The target is RNA exonuclease 4 from Mesangiospermae, possibly a single domain of it.

Target sequence: MSNIGLRDNLTNDSGYTRGPQVVALACKMVGGGSDGSLDLCGRVCLIDENENIIFHTYVKPPIPVTNYRYESTGIRSEYLRDAMPLRLVQSKIQNFLCNGEPMWKIRPRGGKARILVGHGLNHYLDRLQLEYPAMMIRDTATYPPLMKTCKLSNSLKYLTQAYLGYDIQTGIQDPYEECVATMRLYMRMRSQKHAVEDHPLASDPQNRNNFASWRQAELERMSPEEMLAISRSDYYCWCLDS
Starting binder sequence: MKEILEELLKQIKEADKQLDDLEKRIEANGPDSEESKEDLKELQIVNVYYDRISSEYEVLKRQ

Here is the predicted structure of the unmutated complex.
């Protein structure tokens, strides 16, 4: 039985590389506006690290739907008629992600807020009317190691085939499938060791200008190839979440 | 290498204290108050700094 002060119950000492729970989020969008081109969240899913469903529901959009986009979403008008209102969906997800922390106080280490994984999350968060700190977000659409082919975002379908070896989005698309794919991509990237040169601190021009003298000595011991690779790194490596 | 890790740990502790002081002021004044606007901006800056030096420490410690 654990008690106050036990190391396991105080795991937040180790910081954000240990402890925060990870969840994945995905949406399926229906169309609003006069031509059906305005994205409205019609269905949302959250899963935990073990791919268990935390939340999986149809969403009643705040304005009328003019195109259900059935061929990709599988959503019919009757599914949304009495669906959970967007405001309630937003409140439940916001509270779950923040996990008792007020938004302004959330930080990567030492807190209870959850790490949020997804593909194209800024659009999903916007359409769900959610706000969440960028430092807690892990987006497979913008993670540089998953963009190395062309410096452009790769589709989730491509990434899933290339890194996980299976196909998705082959018909009617449930957001659960997307949640699973993005969680698996995240876990794969989190478990990989990256060379020091991929670490964002070494490539940050602001930090380079403020380096203490000990950093200079370390740089002088590095090989030319290590130095070049460090100068190219400009992102937070997900392996540091481990 | 030990000296580098000790200096980083000192910087991390100093940044963590700055975060604590800012958070206490924001709590006392209220996060939506005019008095907290500048403290909230500074909090974000120090959070980014803290994250980056903590990441450097972890990278070097793992070697």
């Amino acid at each position: 039985m654990s008690n106050i002060g036990l190391r396991d119950n105080l795991t937040n000492d180790s910081g954000y590389t240990r402890g925060p729970q990870v969840v994945a989020l995905a949406c399926k969008m229906v169309g609003g506006g006069s031509d059906g081109s305005l994205d409205l969240c019609g269905r949302v899913c959250l899963i935990d690290e073990n791919e268990n469903i935390i939340f999986h529901t149809y969403v009643k959009p705040p304005i009328p739907v003019t195109n259900y986009r059935y061929e990709s979403t599988g959503i019919r008008s009757e599914y949304l008629r009495d669906a959970m209102p967007l405001r309630l969906v937003q409140s439940k997800i916001q509270n779950f992600l923040c996990n008792g922390e007020p938004m302004w106080k959330i930080r990567p280490r030492g807190g209870k807020a959850r790490i949020l994984v997804g593909h194209g999350l800024n659009h999903y968060l916007d359409r769900l009317q959610l706000e969440y700190p960028a430092m807690m977000i892990r987006d497979t659409a913008t993670y540089p190691p998953l963009m190395k082919t062309c410096k452009l975002s790769n589709s989730l379908k491509y990434l899933t085939q290339a890194y996980l070896g299976y196909d998705i989005q082959t018909g009617i698309q449930d957001p659960y499938e997307e949640c699973v794919a993005t969680m698996r991509l995240y876990m794969r990237m989190r478990s990989q060791k990256h060379a020091v040169e991929d670490h964002p601190l070494a490539s940050d021009p602001q930090n380079r200008n403020n380096f203490a003298s000990w950093r200079q000595a370390e740089l002088e011991r590095m090989s030319p190839e290590e130095m070049l690779a460090i100068s190219r790194s400009d992102y937070y490596c997900w392996c540091l979440d481990s | 290498m030990k000296e580098i890790l000790e200096e980083l740990l000192k910087q991390i502790k100093e940044a963590d204290k700055q975060l604590d002081d800012l958070e206490k002021r924001i709590e006392a004044n209220g996060p939506d108050s005019e008095e907290s606007k500048e403290d909230l901006k500074e909090l974000q800056i120090v959070n980014v700094y803290y994250d980056r030096i903590s990441s450097e420490y972890e990278v070097l410690k793992r070697q």

All structures and all changes in binding described here are computed predictions; none was measured.

The first candidate carries one mutation, S55->N, in the starting sequence, which serves as the first working design. S55 lies in the binder's second helix and makes only slight contact with the target's Y236 and L240. The candidate ranks about the same, so the working design stays as it is. In the model, N55 hydrogen-bonds to the target's R109 and packs against Y236 and L240, while the binder's R62 gains a hydrogen bond to the backbone of S242. A longer, polar side chain plausibly explains the added contacts, but they do not explain why the ranking fails to move.

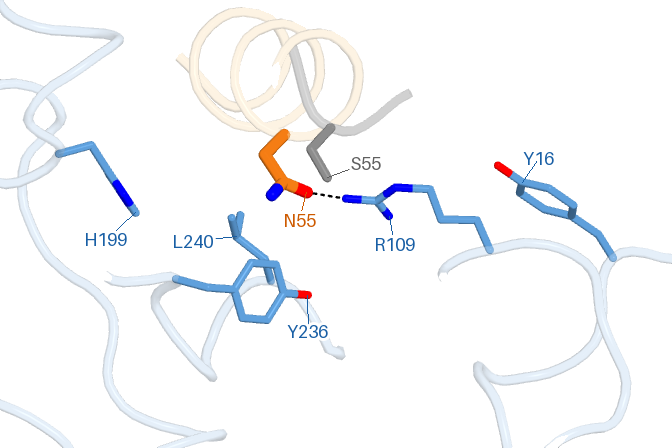
Close-up of S55->N, with the old side chain in gray, the new one in orange and the target's residues, among them R109, Y236 and L240, in blue. These views use one predicted model apiece and draw its polar contacts as dashes; the text goes by what most predictions agree on, which may be fewer bonds.

The next candidate combines L40->Y and Y50->F, both in the binder's second helix. L40 packs against the target's W104, and Y50 has a slight contact with R109. The pair is predicted to destabilize the complex severely, and neither mutation is kept. No reliable placement of this binder on the target emerges, so there are no new contacts to read. Tyrosine is larger than leucine and carries a polar hydroxyl, which may suit the spot beside W104 poorly, but the two mutations cannot be separated.

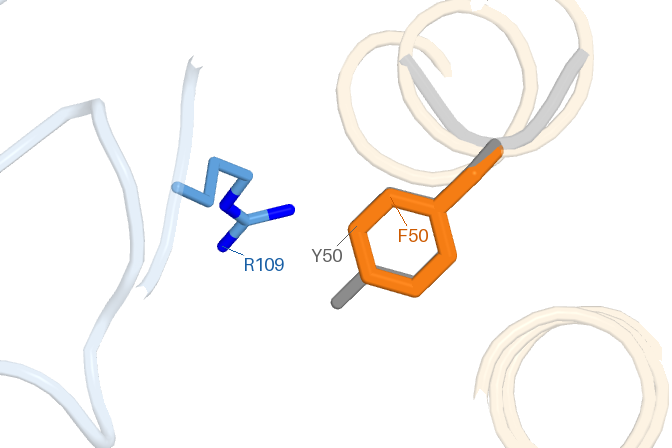
Close-up of Y50->F, the variant laid onto the earlier design's pose, with the target's R109.

Another candidate joins E23->D in the binder's first helix to R52->L in its second. E23 packs on the target's W104 and K105 and forms a salt bridge with R107; R52 only grazes L201. This candidate ranks better and becomes the working design, with D23 and L52 carried forward. D23 keeps all of those contacts and adds a salt bridge to the target's R7, while L52 packs on L201 and L219. The pose also shifts, bringing the binder's N47 into a hydrogen bond with R107, Y49 onto L219 and L60 onto R208. An apolar leucine probably suits L201 and L219 better than a charged arginine, though the gain belongs to the pair.

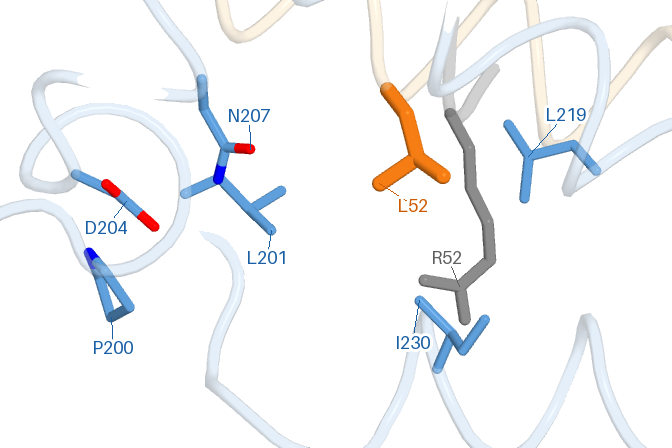
Close-up of R52->L, with the target's L201, L219 and I230 among the residues drawn.

S55->N is now made again, this time in the new working design. Here S55 has slight contacts with the target's R109, Y236 and L240. Computed binding goes up, and N55 is carried forward. N55 hydrogen-bonds to R109 and packs on Y236 and L240, and the binder's R62 now packs on L240. The asparagine's extra length and its amide probably help it engage both the polar and the apolar neighbors. The same mutation was neutral in the starting sequence, so its value seems to depend on the surrounding pose.

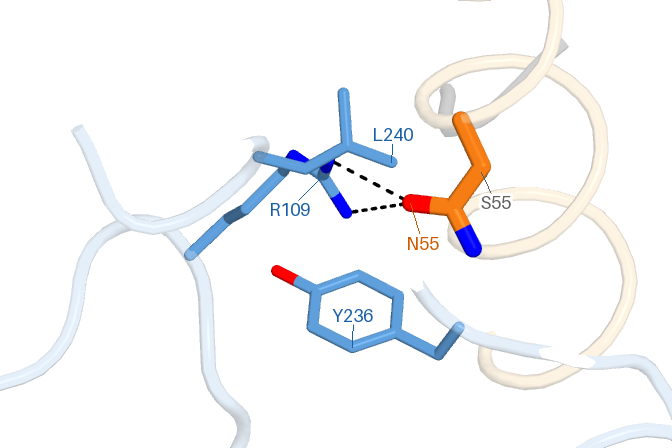
Close-up of S55->N, with the target's R109, Y236 and L240.

Three mutations come together in the following candidate: L9->E, Y50->D and E58->K. L9, in the first helix, has no steady contact with the target. In the second helix, Y50 packs on the target's R109, and E58 lightly touches R109 and L240. The candidate is a better predicted binder, and all three mutations enter the working design. D50 forms a salt bridge with R109, K58 hydrogen-bonds to the backbone of L240, and E9 still touches nothing steadily. The binder's D16 also gains a salt bridge with R109, although N55 loses its hydrogen bond there and R62 its packing on L240. Opposite charge at R109 is a likely contributor, but the three mutations are not tested apart.

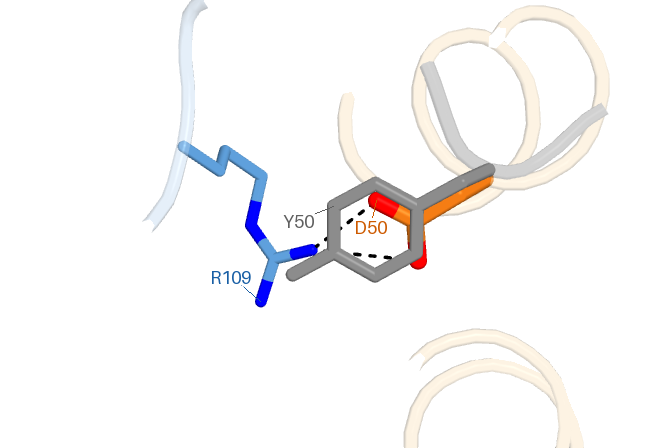
Close-up of Y50->D, with the target's R109.

I26->S is a single mutation in the binder's first helix, where I26 packs on the target's W104. The candidate ranks far worse and is set aside. The prediction no longer settles on a dependable bound arrangement. Serine is small and polar, so it probably cannot replace the apolar surface that isoleucine offers to the tryptophan.

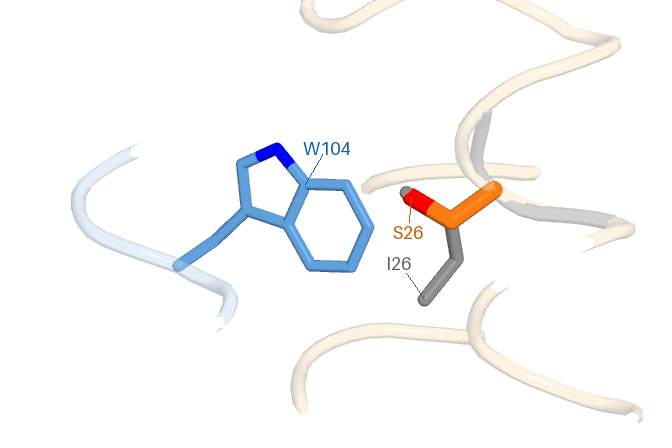
Close-up of I26->S, the variant laid onto the earlier design's pose, with the target's W104.

The next candidate carries D23->E, D50->Y and L52->R. Before the change, D23 packs on the target's W104 and K105 and pairs with R107, D50 pairs with R109, and L52 lightly touches R215 and L219. Computed binding goes down sharply, and the working design is unchanged. E23 retains its predecessor's contacts, Y50 has no steady one, and R52 forms a salt bridge with the target's D234. The pose shifts as well: the binder's D16 leaves R109 for R107, D20 also pairs with R107, and D51 moves from M135 to P108. Losing the negative charges that faced R109 may be part of the cost, which is shared among three mutations.

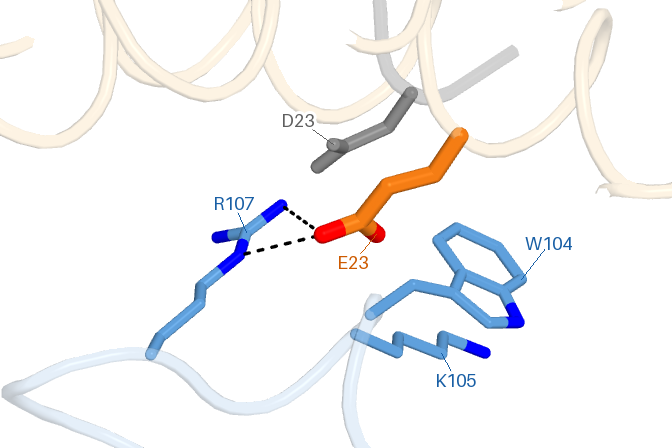
Close-up of D23->E, with the target's W104, K105 and R107.

Q44->M and L52->M are tried together in the second helix. Q44 has slight contacts with the target's P224 and M227, and L52 with R215 and L219. The ranking is essentially unchanged, and neither mutation is adopted. M44 makes no steady contact, whereas M52 packs on the target's F211, as does the binder's Y49. Methionine, like leucine, is apolar, which may be why position 52 tolerates the exchange.

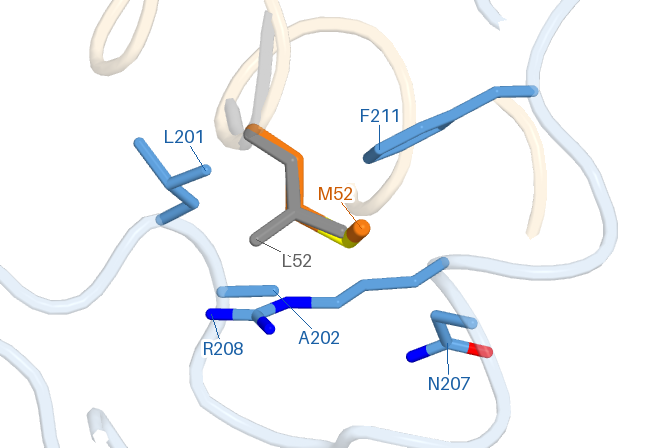
Close-up of L52->M, the old binder laid onto the new pose, with the target's L201, R208 and F211 among the residues drawn.

Another triple candidate has D23->E, Y49->K and S54->V. D23 has the contacts already described; Y49 packs on the target's Q216 and L219, and S54 both packs on R109 and hydrogen-bonds to it. This is a poorer predicted binder, and the working design stands. E23 keeps its contacts, K49 only brushes L219 and M227, and V54 still packs on R109 but without the hydrogen bond. The pose shifts too. Valine has no polar group in its side chain to replace serine's hydroxyl, a plausible part of the loss, though no single mutation can be blamed.

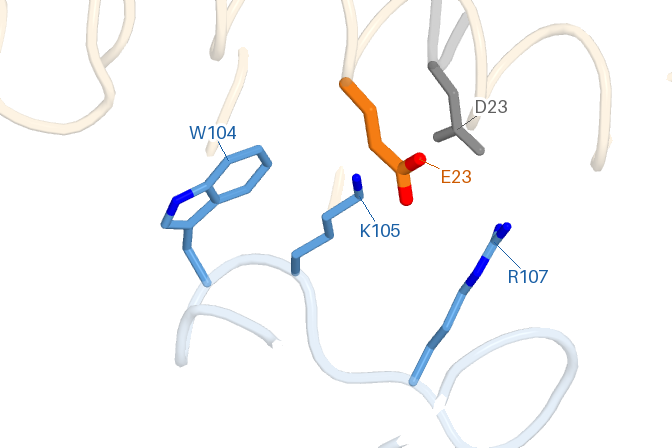
Close-up of D23->E, with the target's W104, K105 and R107.

L43->F, S54->T and Q63->N make up the next candidate. L43 packs on the target's W104, S54 packs on and hydrogen-bonds to R109, and Q63, at the binder's end, packs on V196. The candidate ranks far worse and is not kept. F43 touches W104 and K105, T54 packs on R109 without the hydrogen bond, and N63 stays on V196. Nearby, the binder's D23 trades its salt bridge with R107 for one with K105 and leaves W104, as does E27, while Q44 hydrogen-bonds to the backbone of W104. The bulkier phenylalanine may disturb the packing around W104, but the three mutations remain entangled.

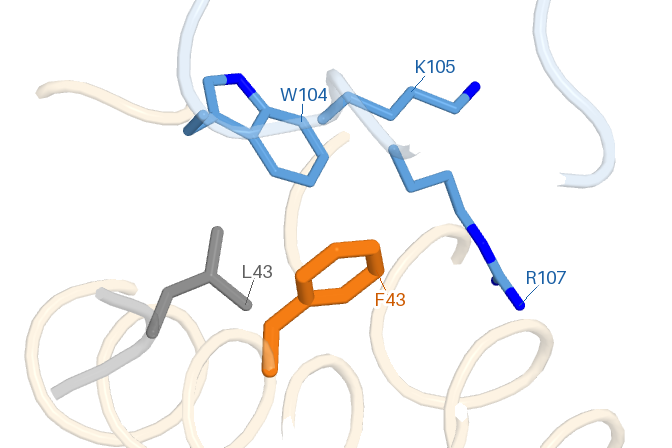
Close-up of L43->F, with the target's W104, K105 and R107.

I26->L is made alone, again at the residue that packs on the target's W104. It is predicted to destabilize the complex, and I26 stays. L26 still packs on W104, so the listed contacts do not account for the loss. The two side chains are equally apolar but branch differently, so shape may matter here.

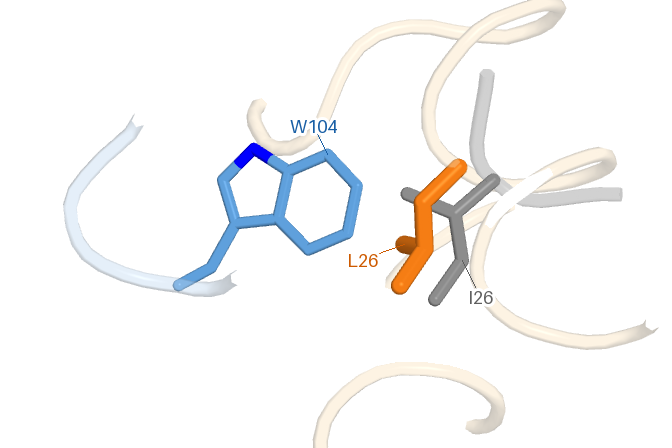
Close-up of I26->L, with the target's W104.

D23->E is now made by itself. D23 packs on the target's W104 and K105 and forms its salt bridge with R107. The candidate ranks worse, and D23 is retained. E23 makes the same contacts, and the binder's I53 additionally packs on F211, so the contacts offer no explanation. The charge is the same and only the length differs, which suggests that the shorter acid fits this pose better.

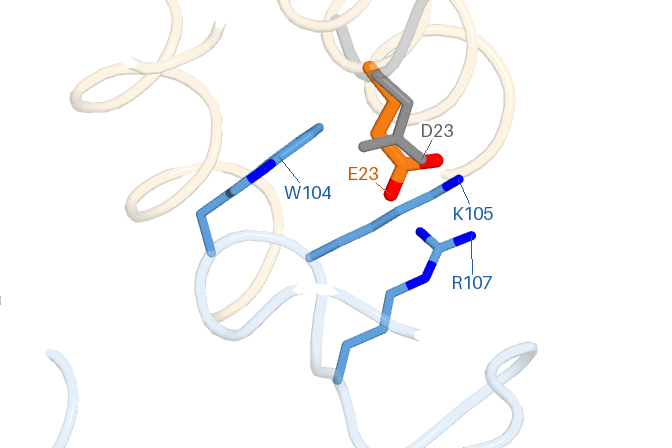
Close-up of D23->E, with the target's W104, K105 and R107.

N47->V and D51->W change two positions in the second helix. N47 packs on the target's R107, while D51 packs on M135 and forms a salt bridge with R232. The pair is predicted to stabilize the complex, and both mutations join the working design. V47 packs on R107 and M135, and W51 spreads over P108, M135 and Y236. This comes despite the loss of the salt bridge to R232, of L19's packing on R107 and of D23's on W104. Larger apolar contact around M135 is the likely benefit, shared between the two mutations.

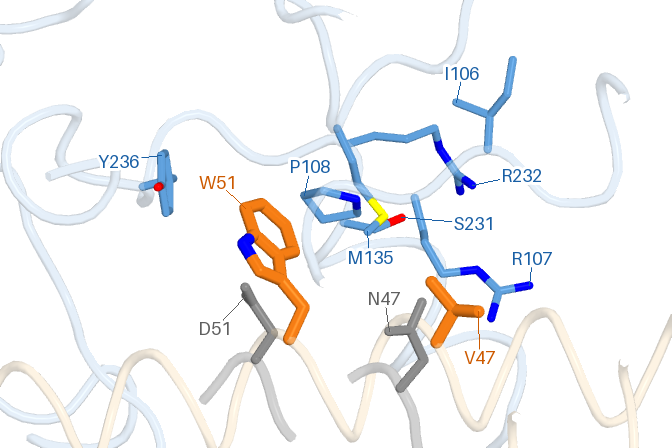
Close-up of D51->W and N47->V, with the target's R107, P108, M135 and Y236 among the residues drawn.

The following candidate has V47->I and Q63->F. V47 packs on the target's R107 and M135, and Q63 on V196. Predicted binding barely moves, and the working design is kept. I47 holds the same two contacts, and F63 reaches A195 as well as V196. The binder's Q44 gains a hydrogen bond to the backbone of W104, while S54 loses its packing on R109. Isoleucine is only slightly larger than valine and just as apolar, in keeping with the flat result.

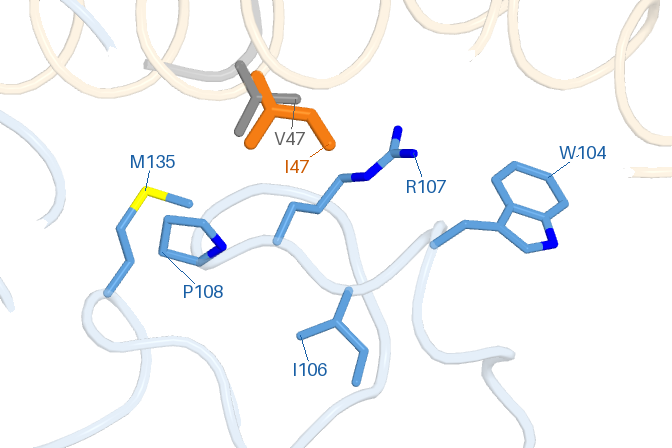
Close-up of V47->I, with the target's W104, R107 and M135 among the residues drawn.

I26->L returns in another candidate, now alongside S54->E. I26 packs on the target's W104; S54 packs on R109 and hydrogen-bonds to it. Computed binding goes down by a large margin, and both mutations are dropped. L26 remains on W104 and E54 forms a salt bridge with R109, where N55 also hydrogen-bonds. The binder's I4 packs on R208 and I45 on M227, but D16 and D50 both lose their salt bridges with R109. A new acid probably competes with the two already there, although I26->L, unfavorable on its own, may add to the loss.

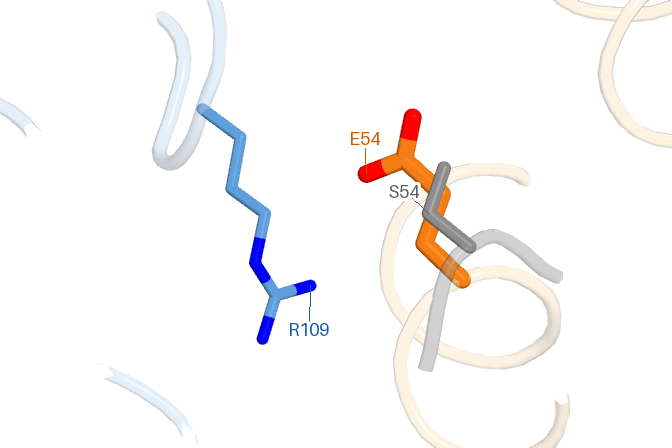
Close-up of S54->E, with the target's R109.

L40->W, K58->L and R62->M are combined in one candidate. L40 packs on the target's W104, K58 packs on L240 and hydrogen-bonds to its backbone, and R62 hydrogen-bonds to the backbone of C239. The candidate ranks far worse, so all three original residues remain. The model gives no trustworthy bound pose and hence no new contacts. Leucine and methionine cannot make the side-chain hydrogen bonds of lysine and arginine, and tryptophan is much bulkier than leucine; which change matters most is unresolved.

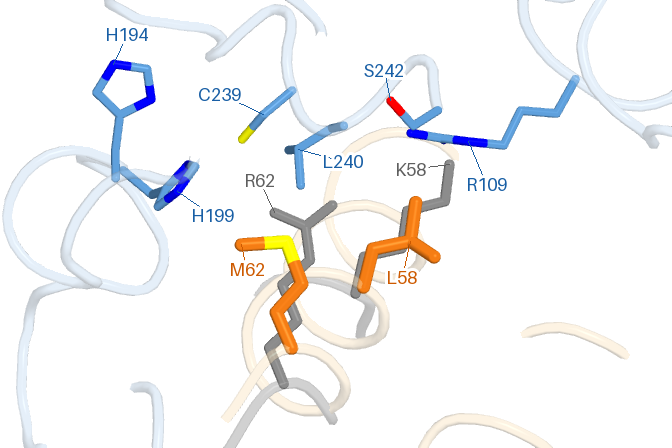
Close-up of R62->M and K58->L, with the target's H199, C239 and L240 among the residues drawn.

The best design overall is therefore the working design completed by N47->V and D51->W. It also carries L9->E, E23->D, Y50->D, R52->L, S55->N and E58->K, and it ranks far better than the starting sequence, with a confidently predicted interface.

Final binder sequence: MKEILEELEKQIKEADKQLDDLDKRIEANGPDSEESKEDLKELQIVVVYDWLISNEYKVLKRQ

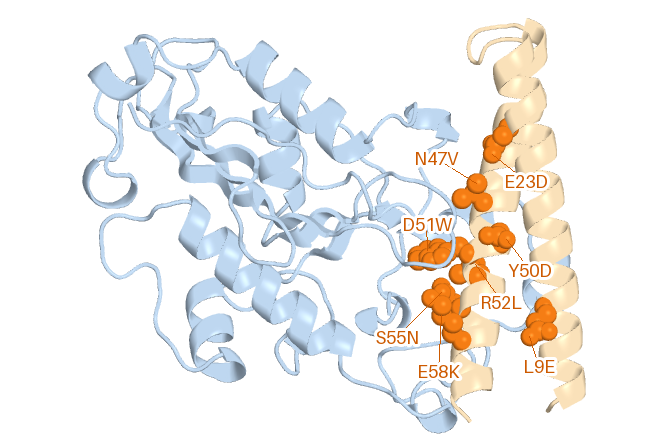
The whole final complex, with the target in pale blue, the binder in pale orange and the side chains that differ from the start as orange spheres.

Taken together, the predictions favor a binder that covers the target's W104 with compact aliphatic side chains. Isoleucine at position 26 is the best supported, since serine and leucine each rank worse alone; leucine at 40 and 43 looks preferable to aromatic residues, which were tried only in combinations. Near R107, aspartate at 23 is favored over glutamate. R109 appears to want acids at 16 and 50 beside a small hydroxyl at 54, where valine, threonine and glutamate all appear in poorer candidates, never alone. Asparagine at 55 helps in one background and is neutral in another. Around M135, an apolar residue at 47 and tryptophan at 51 are favored as a pair, with isoleucine tolerated at 47. Position 52 accepts leucine or methionine, while arginine there appears only in a much poorer combination. Lysine at 58 and arginine at 62 are worth keeping for their hydrogen bonds to the target's backbone, though their removal was tested only alongside L40->W. The main things to avoid are polar or bulky replacements facing W104 and an extra acid crowding R109.